The binder covers a surface of an antibiotic biosynthesis monooxygenase from Actinomycetes where helices lie alongside β-strands. The helices present small alanines among charged and aromatic side chains, while the strands offer a run of threonines and accessible backbone groups.

Target sequence: MIVRLWRAAVLTGQELEYDAFARDVSQPMFEQQEGFRGVMFSRSGERCLVITLWADQASLETLAASPRYHETVKRISALIQPETTTEVYEVQGGNLTGTSRTG

The starting design is a helical minibinder of 87 residues: NELSEEEFVEMFLRGISYEEFKRYYREHREEASELAMDYLERYGPGPGGEARFTRAFFREYSRYYNEDSAAEMFYFNILRALRELAQ

Folding the sequences together gives this model.
Amino acid sequence: MIVRLWRAAVLTGQELEYDAFARDVSQPMFEQQEGFRGVMFSRSGERCLVITLWADQASLETLAASPRYHETVKRISALIQPETTTEVYEVQGGNLTGTSRTG
Amino acid sequence: NELSEEEFVEMFLRGISYEEFKRYYREHREEASELAMDYLERYGPGPGGEARFTRAFFREYSRYYNEDSAAEMFYFNILRALRELAQ
Repeated sequence: MIVRLWRAAVLTGQELEYDAFARDVSQPMFEQQEGFRGVMFSRSGERCLVITLWADQASLETLAASPRYHETVKRISALIQPETTTEVYEVQGGNLTGTSRTG
Repeated sequence: NELSEEEFVEMFLRGISYEEFKRYYREHREEASELAMDYLERYGPGPGGEARFTRAFFREYSRYYNEDSAAEMFYFNILRALRELAQ
């Protein structure tokens, strides 16, 4: 399993629009990718950290080629500073708890 | 300074990490971009599983991406192409 960390800074005054974009555009885009396992959208003020989980490296390869991902990046560029970073790690262990479909 | 396609591909076959590739890409951006685009146009599966990567795709991509995200796109797609060729 692979964890992908994306970091960016939201343009001042665009935080609510960014949050709506993450919920309504980015999340559905990730959820439709083969091998997608989860996403967490997080911020500390204007600093964003998006954590995505993927079944394997092939899933990230598919994401990197995806037209929907490319279109999402184009659209989000209006809400964020251009300096973004991506880090990728192989999961060595651990788990996530507390998830259920209905609560 | 100048790598052949074979030398460029050998980096991946020897197991270059994503972080190592980002450092190489940052230091050799123009050369690495040309080698990667040439390789993917020839051997890469197309974006979204379509026919081929094209220069038009790469130009559109580069308008909205930075050095880091470009490196991500190249790294993972080259690994995909190599894995498929090895089968």

All the structures here, like every gain, loss and neutral result, are computational estimates rather than measurements. Each mutant is made from the current lead, the best design up to that point, and is compared with it.

## Y64D

Swapping Y64 in binder helix 4 for aspartate makes the modelled interface deteriorate. The tyrosine rests against target K74, whereas the short aspartate finds no lasting partner. Binder Y65 picks up K74 and binder N66 settles against target P82, apparently without making up the loss. A ring lying along the lysine's hydrocarbon stem seems more useful here than an opposite charge.

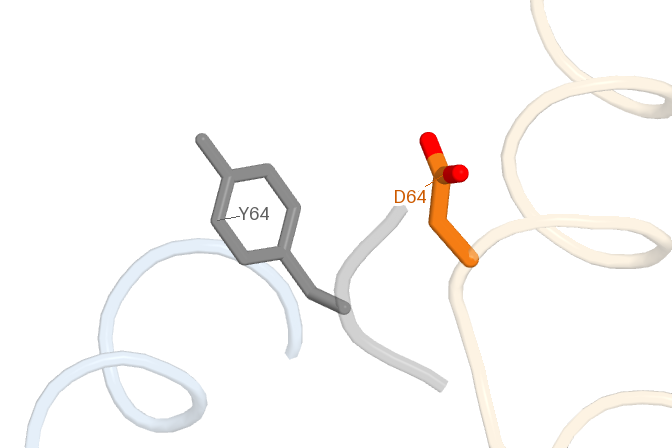
Y64D with the old binder laid onto the new pose, the old side chain gray and the new one orange; target residues, blue in close-ups, are too distant to be drawn here. Here and below, any dashes link polar atoms that lie close in one sampled model; the text follows the consensus of the predictions, so the two can differ.

## D68Q

The D68Q mutant, in helix 5, is far inferior by the score. The aspartate sits against target T85 and hydrogen-bonds to the backbone of T86, but with glutamine the binder cannot be placed reliably. The swap both lengthens the side chain and removes its charge, and either could spoil a close fit to the strand.

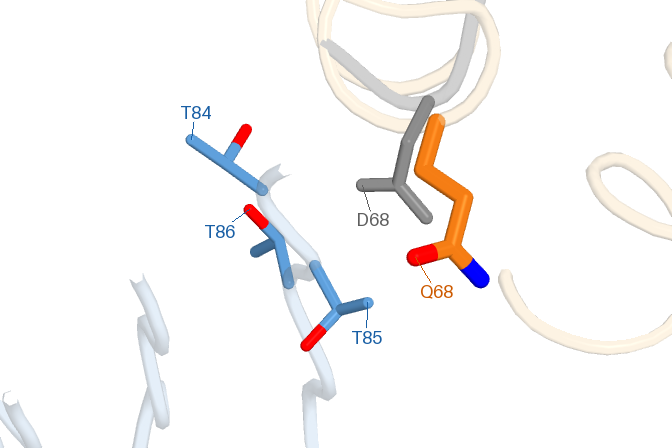
D68Q beside target T84, T85 and T86.

## E72F

With E72F, one turn further along helix 5, the modelled interface deteriorates sharply. The glutamate forms a salt bridge with target R4 and leans on T86, while the mutant has no dependable binding pose. Phenylalanine cannot pair with the arginine, so it probably leaves that charge unsatisfied while adding bulk.

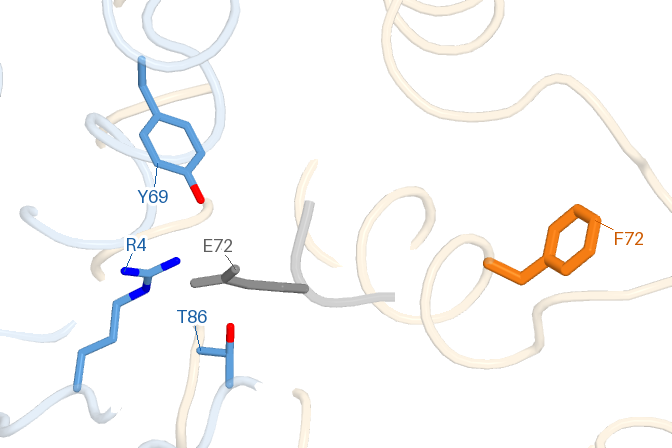
E72F laid onto the earlier pose, with target R4, Y69 and T86.

## N77G

Glycine in place of N77, also in helix 5, is much inferior by the score. The asparagine only grazes target E61, A64 and A65, yet without it the binder's placement becomes uncertain. Such light contacts do not explain so large an effect. The side chain may matter more than it appears to, and glycine may also loosen the helix.

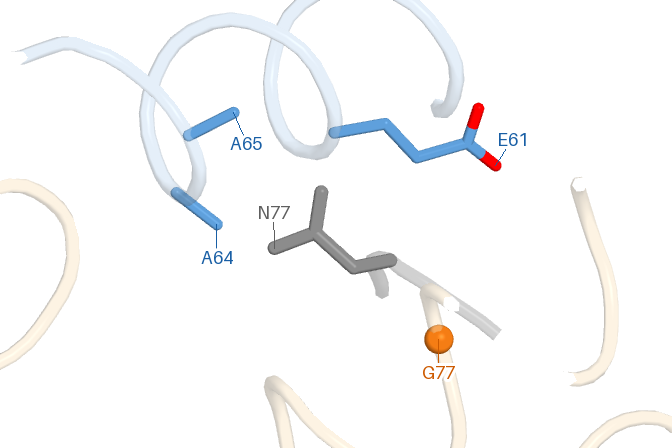
N77G superimposed on the earlier pose, near target E61, A64 and A65.

## K22R

The modelled interface deteriorates when K22 in helix 2 becomes arginine. The lysine donates a hydrogen bond to the backbone of target T86, and the mutant yields no trustworthy pose. Since the positive charge is preserved, the size or bonding geometry of the lysine tip may be what counts.

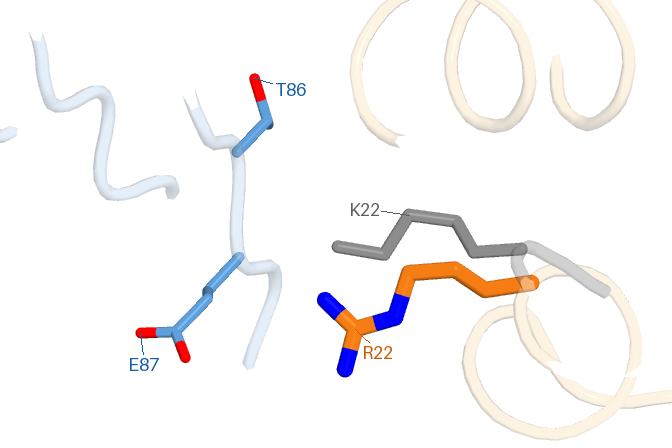
K22R next to target T86 and E87.

## G48Y

The loop swap G48Y leaves the modelled interface about level. Glycine makes a backbone-to-backbone hydrogen bond with target A65, whereas tyrosine lies against target P67 and hydrogen-bonds to E71. Binder L79 and R80 gain contact with target E61 and A65 respectively, but binder Y65 leaves target H70. The exchanges seem to cancel, and the swap is not kept.

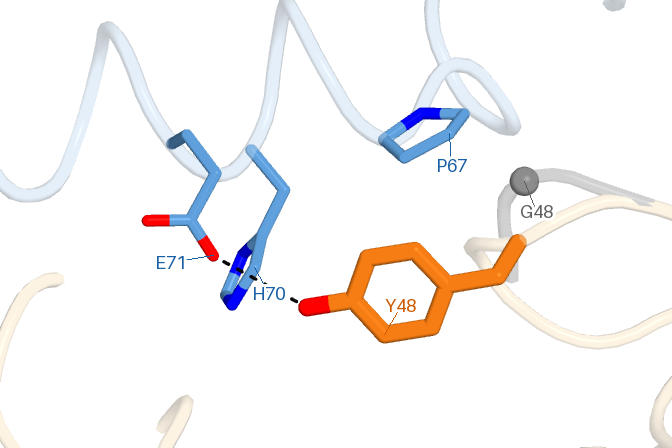
G48Y with the old binder laid onto the new pose, showing target P67, H70 and E71.

## N77Y

Putting tyrosine at binder position 77 causes a large deterioration in the modelled interface. The asparagine's glancing contact with target E61, A64 and A65 gives way to an unreliable pose. The ring may be hard to accommodate against this target helix, or the small amide itself may be missed.

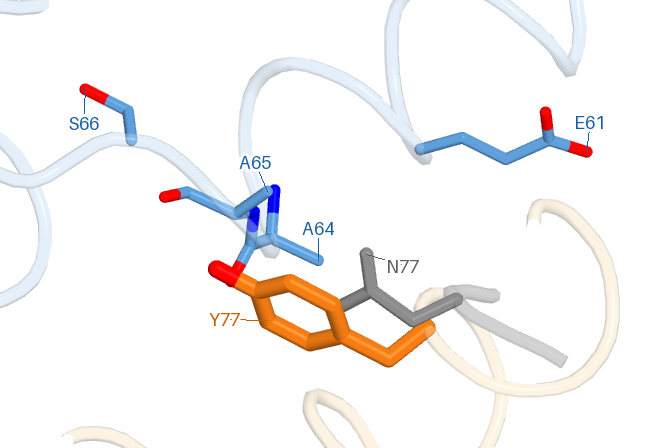
N77Y laid onto the earlier pose, with target E61, A64, A65 and S66.

## E60T

E60T, in helix 4, is neither superior nor inferior by the score. The glutamate's salt bridge to target K74 disappears, and threonine makes no persistent contact. Meanwhile binder L79 meets target E61 and binder R80 meets target A65. The bridge may be worth little, as is common for ion pairs open to water, or the new packing may offset its loss.

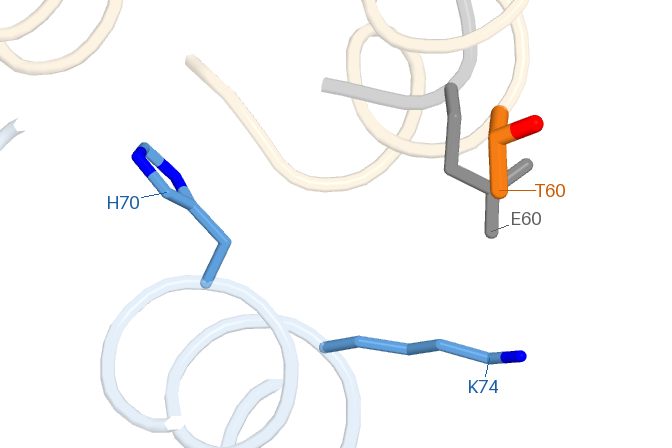
E60T near target H70 and K74.

## E60D

Shortening the same residue to aspartate also leaves the modelled interface essentially unchanged. The salt bridge to target K74 survives, though binder Y65 loses its packing against target H70. Keeping the bridge and removing it give similar results, which suggests a tolerant position. Neither swap is carried forward.

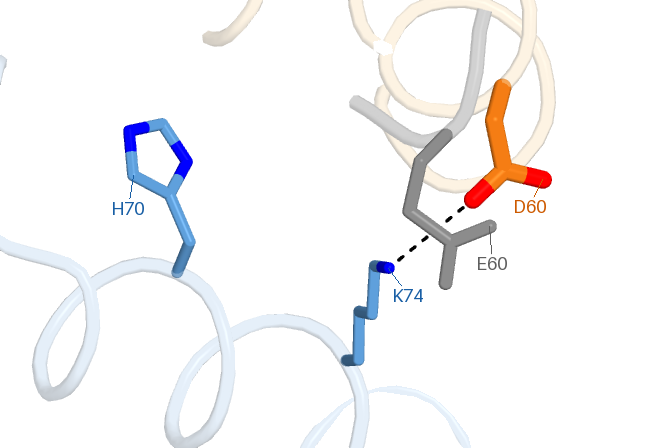
E60D with target H70 and K74.

## N77A

The N77A mutant is far inferior by the score. Where asparagine brushes target E61, A64 and A65, alanine gives no convincing placement of the binder. Alanine is small and favors helices, so neither crowding nor flexibility alone covers the swaps at this position. Loss of the asparagine amide is the likelier common cause.

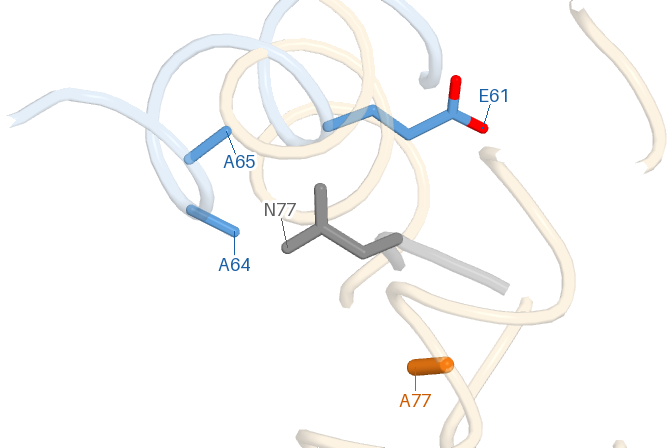
N77A superimposed on the earlier pose, beside target E61, A64 and A65.

## F53I

With the loop swap F53I, the modelled interface improves. Phenylalanine only skims target A65, and isoleucine is just as lightly in touch with target H70. Elsewhere binder L79 gains packing against target E61, while the bridge from binder E60 to target K74 is lost. These contacts do not clearly explain the gain, although a smaller side chain might let the binder settle differently. This mutant replaces the starting design as the current lead.

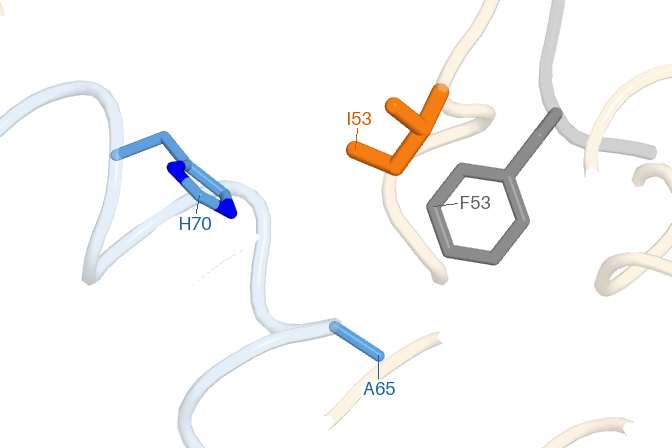
F53I with target A65 and H70.

## D68E

Lengthening D68 in helix 5 to glutamate gives a mutant that is inferior by the score. Glutamate retains both the packing against target T85 and the hydrogen bond to the T86 backbone, but binder Y61 loses a hydrogen bond to target E71. The extra methylene may nudge the binder out of position. Taken with the larger loss for glutamine, this suggests that both charge and short reach matter.

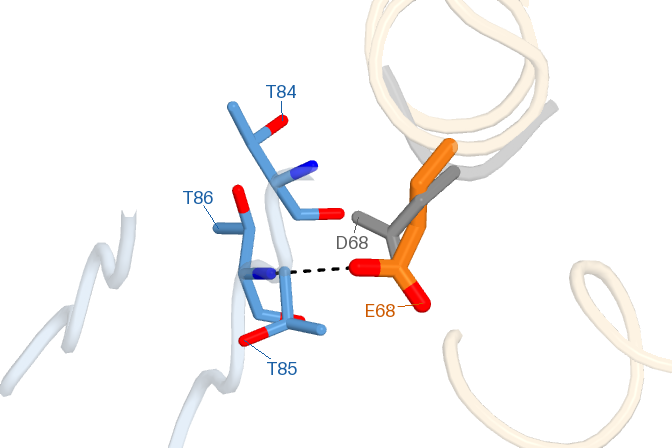
D68E alongside target T84, T85 and T86.

## N66S

N66S, in the loop leading into helix 5, is superior by the score. Asparagine hydrogen-bonds to the backbone of target P82 and T84 and to the T84 side chain. Serine concentrates on T84, bonding to it and nestling against it, while binder E72 loses its packing on target T86. A compact hydroxyl may fit this loop better than a more widely bonded amide. The current lead now carries F53I and N66S.

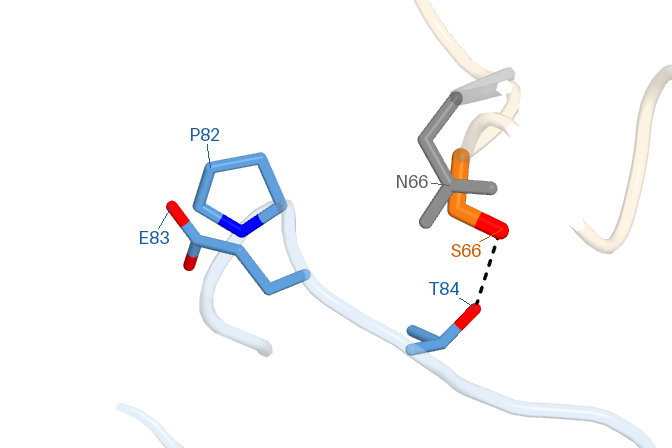
N66S beside target P82, E83 and T84.

## N77F

On this background, N77F makes the modelled interface deteriorate greatly. In the current lead, the asparagine rests on target A64 and hydrogen-bonds to its backbone. Phenylalanine lies against A64 and A65 but cannot supply that bond. Binder Y18 also loses contact with target T86, and binder E72 loses a hydrogen bond to target Y69. Hydrophobic packing appears to be a poor substitute for an amide that helps position helix 5.

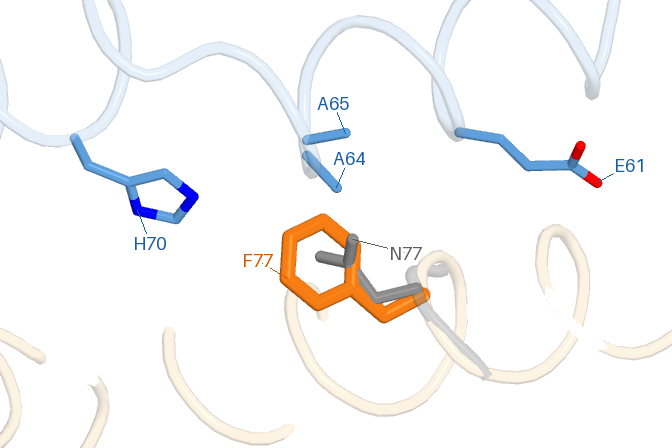
N77F with target E61, A64, A65 and H70.

## E72Y

Tyrosine at binder position 72 is far inferior by the score. The glutamate pairs with target R4 and hydrogen-bonds to target Y69, and once it is replaced the binding pose is no longer credible. Both aromatic swaps fare badly, with or without a hydroxyl, which points to a need for the carboxylate at this polar site.

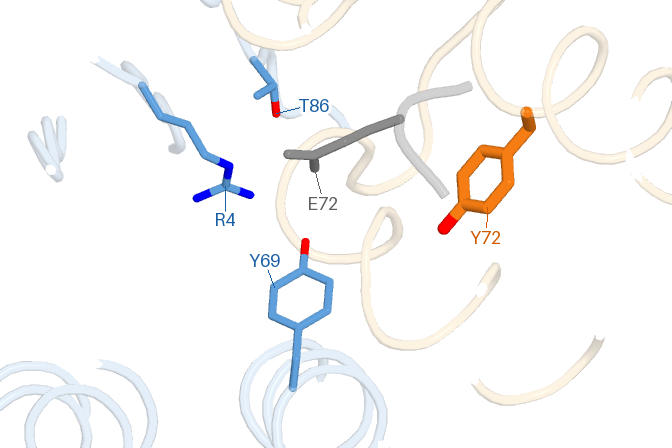
E72Y laid onto the earlier pose, showing target R4, Y69 and T86.

## S69Q

When S69 in helix 5 becomes glutamine, the modelled interface improves. Serine scarcely reaches target T84, whereas the longer glutamine hydrogen-bonds to it. The added reach plausibly secures the same threonine that binder S66 already holds. S69Q joins F53I and N66S in the current lead.

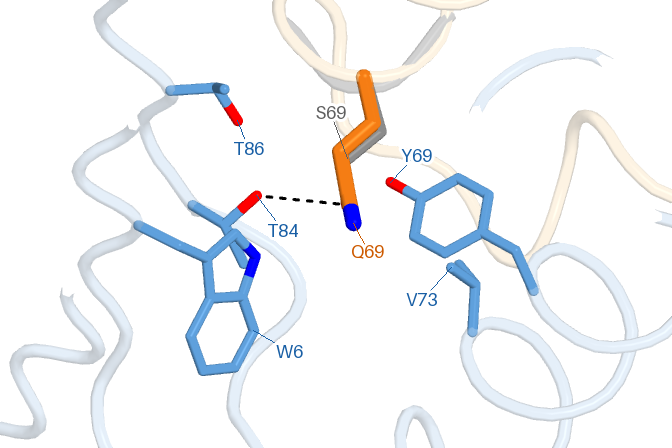
S69Q among target W6, Y69, V73, T84 and T86.

## N77R

The N77R mutant is inferior by the score. Arginine preserves the packing against target A64 and A65 but loses the hydrogen bond to the A64 backbone, and binder Y18 comes off target T86. A flexible polar chain may be less disruptive than the other replacements, yet it seems too long to reproduce the asparagine's geometry.

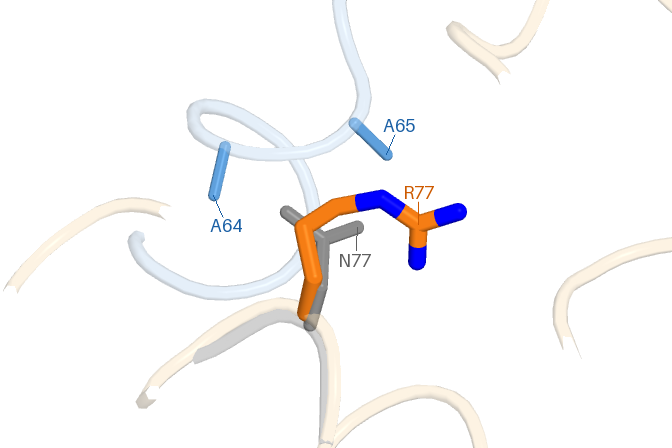
N77R next to target A64 and A65.

## K22Q

Replacing K22 in helix 2 with glutamine makes the modelled interface deteriorate. The hydrogen bond to the backbone of target T86 remains, although binder N77 loses contact with target A65. Arginine keeps the charge and glutamine keeps the bond, but neither matches lysine, so its combination of charge and shape is probably what suits this site.

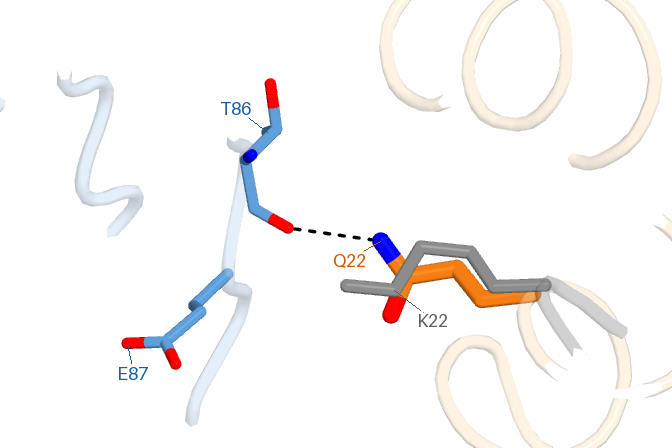
K22Q with target T86 and E87.

## The resulting design

The best design carries F53I, N66S and S69Q. It is far superior to the starting design by the score, and its interface is predicted with confidence.

Final sequence: NELSEEEFVEMFLRGISYEEFKRYYREHREEASELAMDYLERYGPGPGGEARITRAFFREYSRYYSEDQAAEMFYFNILRALRELAQ

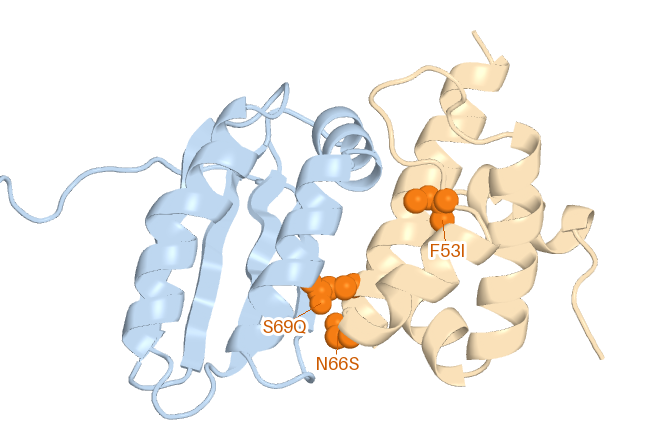
The whole final complex, with the target pale blue, the binder pale orange and the side chains that differ from the start as orange spheres.

## What this target wants

The predictions favor closely fitted polar side chains along binder helix 5. These are a short acid at position 68 for the backbone of target T86, glutamate at 72 for target R4 and Y69, and asparagine at 77 for the backbone of target A64. Lysine is preferred at binder position 22, on the same target strand as D68. Target T84 is best served by a small serine at binder position 66 and a longer glutamine at 69, and isoleucine is favored over phenylalanine at 53 for less clear reasons.

Aromatic packing surrounds these bonds. Binder Y61, Y64 and Y65 cover the target helix bearing H70 and K74, binder F76 lies against target Q57, L60, E61 and V88, and binder Y18 meets target T86 and V88. Of these, only Y64 is tested, and the ring is preferred to aspartate. Binder positions 48 and 60 tolerate the swaps tried.

The predictions argue against aromatics at 72, longer side chains at 68 and every replacement tried at 77. Where a binder side chain in a helix bonds to target backbone, even a conservative swap such as D68E or K22R is expected to give a poorer interface.